# An antibody Fv against a cyanovirin-N domain

The surface covered by this antibody Fv includes an acidic loop, neighbouring strands, short helices and a stretch near the target's C-terminus. It belongs to a cyanovirin-N domain-containing protein from Botryobasidium botryosum FD-172 SS1. All structures and binding effects described here are computed, not measured.

Target sequence: MSFVDSSRDVHLDLDSVVLRAACQNEDGEWNESAFYLNHVLGNINGEFQWGEEDFSSSASDVRLEGDVLYATLQRVDGSLHHDAQICLGDRIRNINGGLVYVRCY

Starting Fv: VH: EVQLLESGGGLVQPGGSLRLSCAASGFTFDDTNHAWVRQAPGKGLEWVSRILSDGGGAHYADSVKGRFTISRDNSKNTLYLQMNSLRAEDTAVYYCAGGGEPPYYSEDAPSLRALVHWGQGTLVTVSS VL: DIQMTQSPSSLSASVGDRVTITCRASQSINISVAWYQQKPGKAPKLLIYKASNLQTGVPSRFSGSGSGTEFSLTISGLQPDDFATYYCQQNFQYPFTFGQGTKVEIK

Here is the predicted structure of the unmutated complex.
Amino acid sequence: MSFVDSSRDVHLDLDSVVLRAACQNEDGEWNESAFYLNHVLGNINGEFQWGEEDFSSSASDVRLEGDVLYATLQRVDGSLHHDAQICLGDRIRNINGGLVYVRCY
Amino acid sequence: EVQLLESGGGLVQPGGSLRLSCAASGFTFDDTNHAWVRQAPGKGLEWVSRILSDGGGAHYADSVKGRFTISRDNSKNTLYLQMNSLRAEDTAVYYCAGGGEPPYYSEDAPSLRALVHWGQGTLVTVSS
Amino acid sequence: DIQMTQSPSSLSASVGDRVTITCRASQSINISVAWYQQKPGKAPKLLIYKASNLQTGVPSRFSGSGSGTEFSLTISGLQPDDFATYYCQQNFQYPFTFGQGTKVEIK
């Protein structure tokens, strides 16, 4: 159940790596919502990892397509993983008009 | 209010096995990442292992890799460390520790990696 | 593995003094440093996370700074309660290694 199914204007604010969307609440209203991805997402040896933090400190070319986040992630040996990707819908949900982080079951 | 309570320490011979448990209360265990950190008598802190809130992403220090297994049972609010093939250098107080809870909304987040919550530790002695 | 080298290994200071403990990483770790205080017979206590953020409930006389490879913990106005061993830890990449510790003694 991806947040994009109940949201519109989904985009990434590259300055602070914030996921932004207008999310529909239980009353059918559209609420502006934001989620700082660095609070819950990290880079572990060139791979995105939930439950970590600050992925963007070792990332470049960060972009969002639908609910899939792409970036070039630096590995521990200094090499780059180009086009690393992660589906944000796996852990980011729209709950009553707000983007929230939930553990994937 | 937050408590982490370790148990299962004791005296064991080299080559033996021990299972440590850590009972958690006063917070949402299912939302937090947890680690084991050890401290040999009179020595500094050594990071041992970490597991993510969903039970995935287990990582280990090289000194214990292949011998120790971290796991968690979220239905019992309990973290475990299975220690096999124990050696004298594994003698230490073992601490259960946990990171902060991720924010439901994104305004302020404690660190998910820094260890905010600690138990009082359980002593493991590996001796002939 | 990223090595964390603390200095000094021990120091003596008077109540009211300004004390600075430093930590050097063997490679750049951005701001991924935490500082802990440990008193004898007790578990460590988190003071600082992400190099400079003060953990809730920690007195404001504690502060942290640094990025890259050089980090410091400062105690401004040392109190009797600050007798302890202090550890830095990097959490940039596994394994999340600790420094060797700095013992702070009064007088």

Binder residues are marked HC (heavy chain) or LC (light chain) and numbered sequentially along each chain, not by an antibody scheme. Unmarked residues are the target's. Each variant is made from, and compared with, the best design so far, called the template.

## Around the acidic loop

The first variant combines HC p.Asn33Ser, HC p.Arg50Lys, HC p.Ser111Tyr and LC p.Asn30Tyr. The original residues, respectively, hydrogen-bond to the Gly51 backbone, form a salt bridge with Glu52, hydrogen-bond to Glu53 and graze Ser57. The set is predicted to be deleterious. No reliable pose emerges; disturbing several polar contacts with one loop may be responsible.

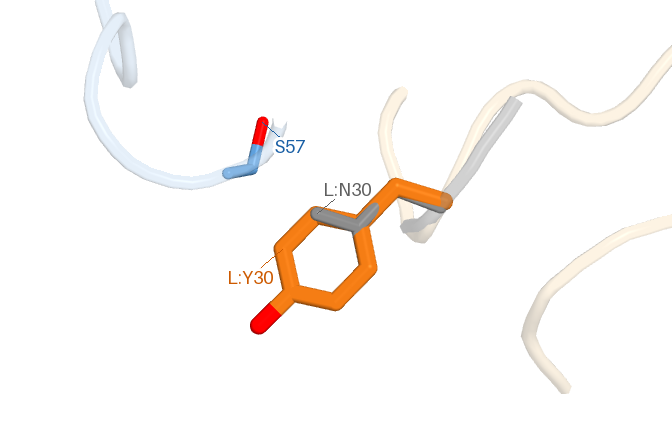
LC p.Asn30Tyr near Ser57, overlaid on the template's pose, with the old side chain gray, the new one orange and target residues blue. Dashes in these pictures mark polar contacts in a single prediction; a bond that most other predictions lack is treated as absent in the text.

LC p.Phe96Arg replaces an aromatic residue that has no stable target contact. The variant ranks worse. Its placement is uncertain, and the contacts offer no explanation.

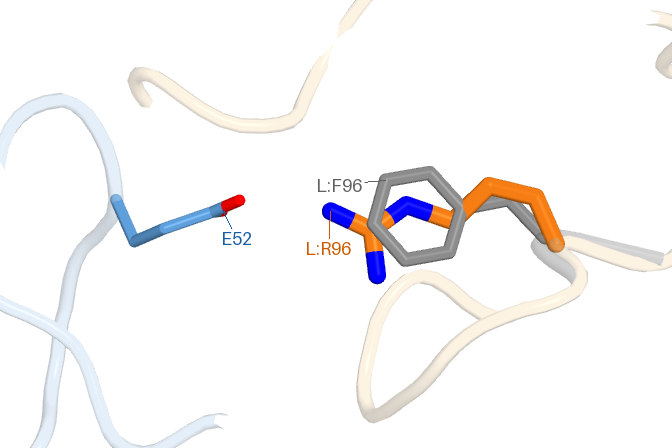
LC p.Phe96Arg near Glu52, overlaid on the template's pose.

Next come HC p.Leu52Arg, HC p.Tyr105His, HC p.Glu107Asp and LC p.Asn30Val. The leucine rests on Gln49 and the tyrosine on Val100, while the glutamate brushes His39 and the asparagine Ser57. Together the edits are predicted to diminish binding. The pose is unresolved, though lost nonpolar packing is a plausible cause.

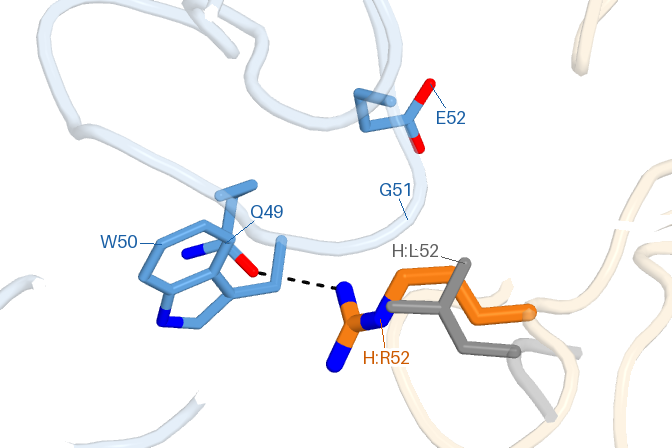
HC p.Leu52Arg beside Gln49, Trp50, Gly51 and Glu52.

LC p.Phe92Val shrinks a side chain that only grazes Ser57. This edit is predicted to be harmful. The model cannot place the Fv with confidence, so any supporting role for the ring remains conjecture.

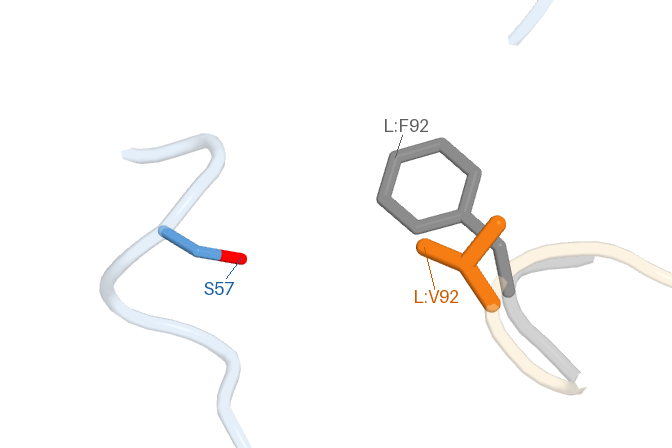
LC p.Phe92Val beside Ser57.

Another variant carries HC p.Asp31Tyr, HC p.Leu52Gln, LC p.Lys50Asn and LC p.Tyr94Arg. The aspartate pairs with Arg103, the leucine lies against Gln49, the lysine pairs with Asp54, and the tyrosine touches Ile44 and hydrogen-bonds to Glu52. The modelled interface deteriorates. No dependable pose remains, perhaps because salt bridges and packing are sacrificed together.

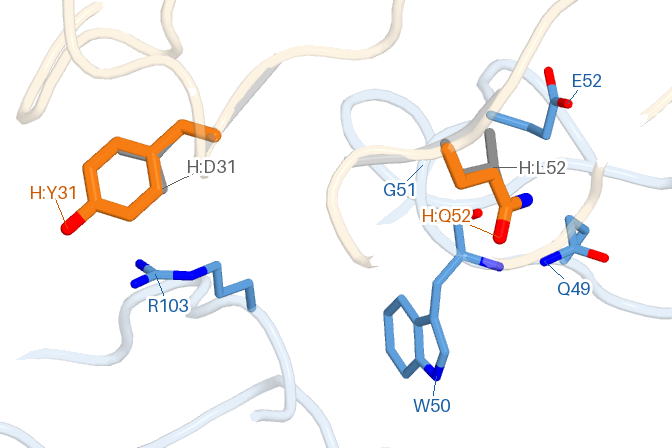
HC p.Leu52Gln and HC p.Asp31Tyr near Gln49 to Glu52 and Arg103, overlaid on the template's pose.

HC p.Leu52Asp changes only the leucine lying against Gln49. The edit is predicted to be deleterious. The pose is again uncertain, but this site probably prefers leucine's nonpolar bulk, and a carboxylate may also be repelled by Glu52.

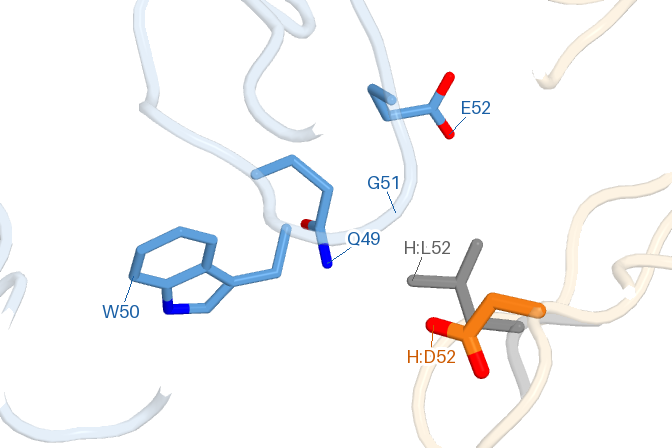
HC p.Leu52Asp beside Gln49, Trp50, Gly51 and Glu52.

## Beside Glu53 and Gln49

HC p.Leu112Thr alters a residue that hydrogen-bonds to Glu53 through its backbone. It is predicted to boost binding and enters the template. Threonine keeps that bond and adds one from its hydroxyl to Glu53, while LC Phe92 settles against Ser58. A small hydrogen-bond donor seems to suit this acidic neighbour better than leucine does.

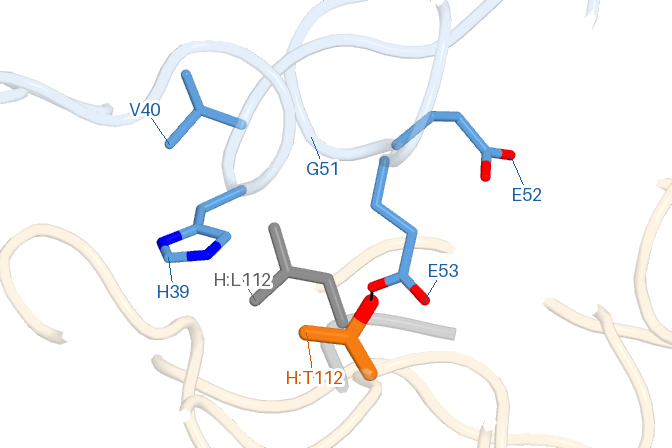
HC p.Leu112Thr among His39, Val40, Gly51, Glu52 and Glu53.

HC p.Gly57Ala adds a methyl group where glycine makes no lasting contact. The modelled interface improves greatly, and the edit is kept. Alanine itself only brushes Gln49, but HC Asp54 now packs against Trp50, and HC Asp30 and HC Asp31 reach the target's Tyr105, although LC Phe92 leaves Ser58. Alanine restricts backbone motion, so the benefit may come from steadying HC CDR2.

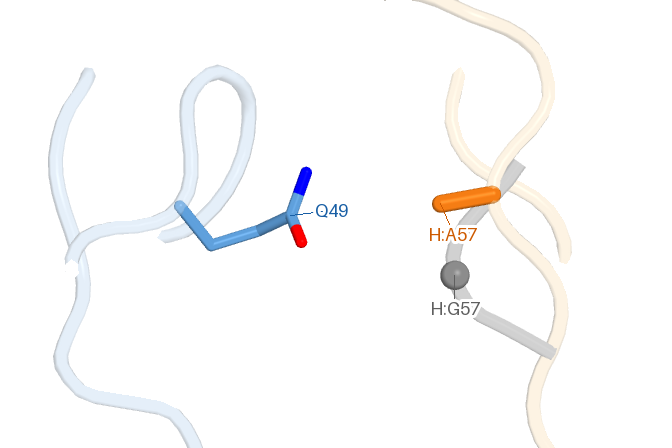
HC p.Gly57Ala beside Gln49.

## HC CDR3 along Tyr36 and His39

HC p.Asp108Pro puts a rigid ring at a position with no consistent target contact. The variant ranks far worse. It has no trustworthy pose, possibly because the loop, with its present sequence, cannot accommodate proline's backbone constraints.

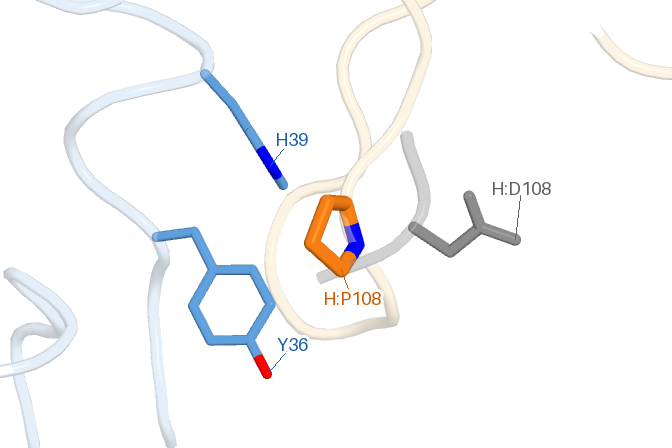
HC p.Asp108Pro near Tyr36 and His39.

The same HC p.Asp108Pro edit now accompanies HC p.Gly56Ser, HC p.Pro102Ile and HC p.Ser106Gly. In the template, HC Pro102 rests on His39, HC Ser106 grazes Tyr36 and His39, and the other positions make no stable contact. The combination is predicted to be beneficial and becomes the template.

HC Ile102 packs against Tyr101, HC Pro108 against Tyr36 and HC Pro103 against His39, while HC Ser56 skims Gln49. HC Gly106 and HC Tyr104 form backbone-to-backbone hydrogen bonds with Tyr36 and Tyr101, respectively, although HC CDR1 loses some contact with Arg103 and the target's Tyr105. Adding a flexible glycine and removing another proline may let the loop accept HC Pro108. No single edit can take the credit, but the proline's effect evidently depends on its context.

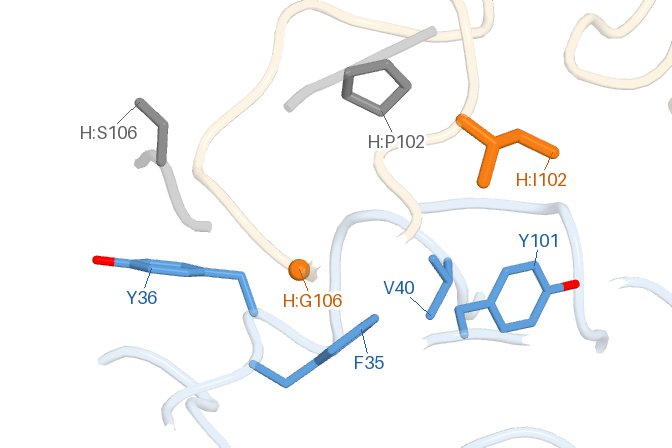
HC p.Ser106Gly and HC p.Pro102Ile near Phe35, Tyr36, Val40 and Tyr101, with the old binder overlaid on the new pose.

The next variant joins HC p.Asp30Gly, HC p.Gly106Ala, HC p.Pro108Val and LC p.Phe92Met. The glycine and proline engage Tyr36, the aspartate grazes Arg103, and the phenylalanine lightly meets Ser57 and Ser58. These edits are predicted to diminish binding sharply. HC Ala106 shifts to Phe35 and His39, HC Val108 only brushes His39, and HC Ala109 loses its backbone bond to that histidine. HC Gly30 still grazes Arg103, but LC Met92 has no stable partner. Losing the hold on Tyr36 is a likely contributor.

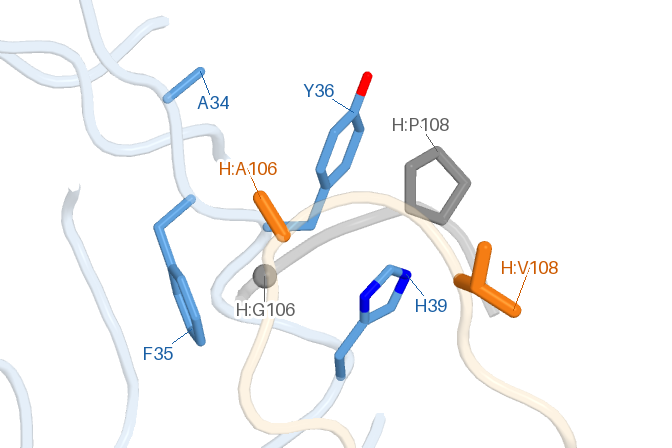
HC p.Gly106Ala and HC p.Pro108Val near Ala34, Phe35, Tyr36 and His39.

## LC contacts and the flanks of the acidic loop

LC p.Tyr94Val replaces a tyrosine that lies against Ile44 and Glu52 and hydrogen-bonds to the latter. The edit is predicted to be very harmful. Valine makes no lasting contact, HC Leu52 leaves Gly51, and HC CDR3 shifts, with HC Pro108 moving from Tyr36 to His39. The site apparently needs tyrosine's reach, ring and hydroxyl, which valine lacks.

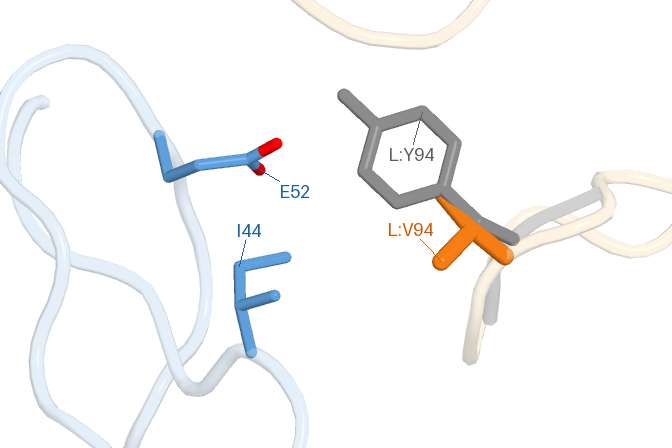
LC p.Tyr94Val beside Ile44 and Glu52.

HC p.Ser53Ala, HC p.Val116Gln, LC p.Asn30Ser and LC p.Ile31Thr are tested together. Of the original residues, only the asparagine steadily touches the target, at Ser57. The variant ranks better, and all its edits are carried forward. LC Ser30 touches Ser57 only lightly, LC Phe92 now packs against that serine, and the other new residues stay out of contact. These small shifts do not clearly explain the gain.

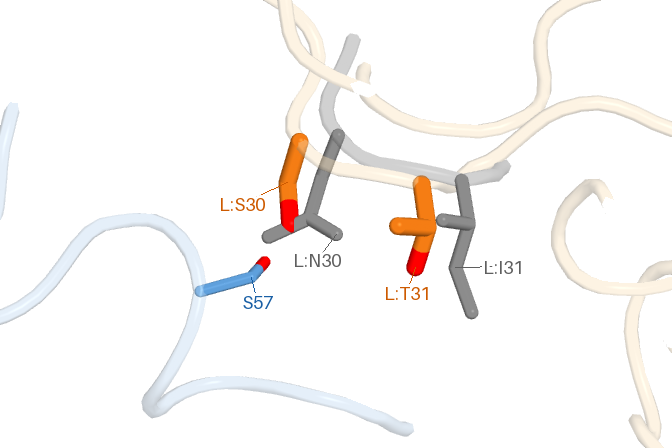
LC p.Asn30Ser and LC p.Ile31Thr near Ser57.

HC p.Thr112Lys puts a long, positive side chain in place of the threonine hydrogen-bonded to Glu53. The modelled interface deteriorates. Lysine does form a salt bridge with Glu53 and bonds to the backbones of His39 and Glu52, and HC Asp30 pairs with Arg103. However, HC Leu52 loses Gly51, and HC Glu107 replaces HC Ala109 in bonding to His39. Fitting the longer side chain may cost more than its charge pairing returns.

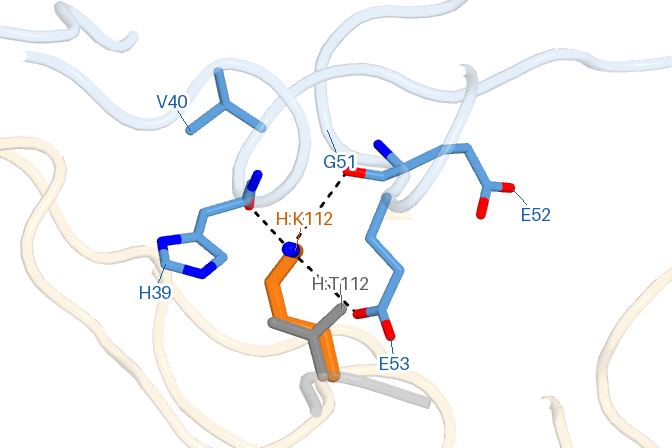
HC p.Thr112Lys among His39, Val40, Gly51, Glu52 and Glu53.

A further variant carries HC p.Arg50Lys, HC p.Leu52Pro, HC p.Asp54Asn and LC p.Ser30Lys. The arginine pairs with Glu52, the leucine covers Gly51 and Glu52, the aspartate pairs with Arg91, and the serine grazes Ser57. The set is predicted to be strongly deleterious. HC Lys50 preserves its salt bridge and LC Lys30 bonds to the Ser57 backbone, but HC Pro52 scarcely reaches the loop. HC Asn54 exchanges Arg91 for Trp50, Tyr101 and Arg103. The lost charge pair and thinner packing probably outweigh the new contacts.

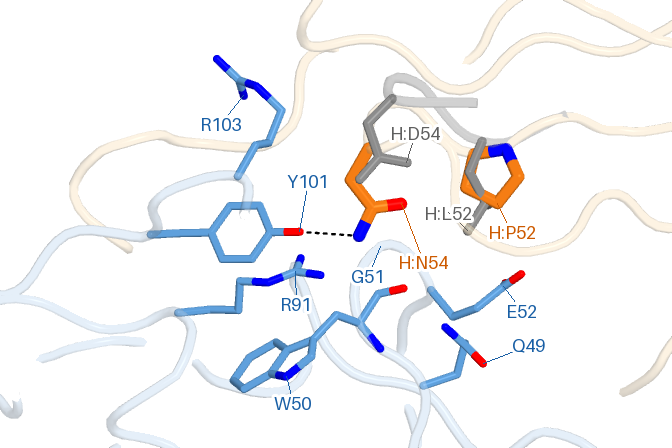
HC p.Asp54Asn and HC p.Leu52Pro near Gln49 to Glu52, Arg91, Tyr101 and Arg103.

## The whole interface

The best design is the template produced by HC p.Ser53Ala, HC p.Val116Gln, LC p.Asn30Ser and LC p.Ile31Thr. It retains HC Ser56, Ala57, Ile102, Gly106, Pro108 and Thr112 from earlier edits. It ranks far better than the starting Fv, and its interface is predicted with confidence.

Final Fv: VH: EVQLLESGGGLVQPGGSLRLSCAASGFTFDDTNHAWVRQAPGKGLEWVSRILADGSAAHYADSVKGRFTISRDNSKNTLYLQMNSLRAEDTAVYYCAGGGEIPYYGEPAPSTRALQHWGQGTLVTVSS VL: DIQMTQSPSSLSASVGDRVTITCRASQSISTSVAWYQQKPGKAPKLLIYKASNLQTGVPSRFSGSGSGTEFSLTISGLQPDDFATYYCQQNFQYPFTFGQGTKVEIK

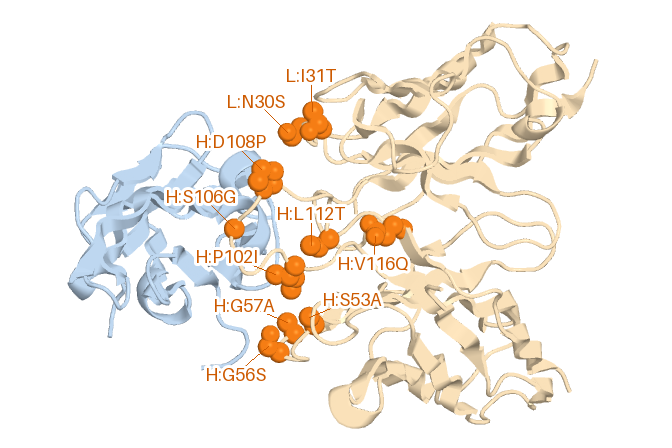
The final complex, with the target pale blue, the binder pale orange and side chains that differ from the start as orange spheres.

The predictions favor complementary charges: HC Arg50 and HC Arg113 at Glu52, LC Lys50 at Asp54, HC Asp54 at Arg91 and HC Asp31 at Arg103, though none is tested alone. They favor small hydroxyl residues at HC 111 and 112 beside Glu53, tyrosine at LC 94 against Ile44 and Glu52, leucine at HC 52, phenylalanine at LC 92 and alanine at HC 57. In HC CDR3, they favor Ile102, Gly106 and Pro108 as a set, with backbone bonds and packing along the target's Tyr36, His39, Val100 and Tyr101.

The models argue against shrinking LC Phe92 or LC Tyr94, placing aspartate at HC 52, arginine at LC 96 or lysine at HC 112, and introducing HC Pro108 without its accompanying edits.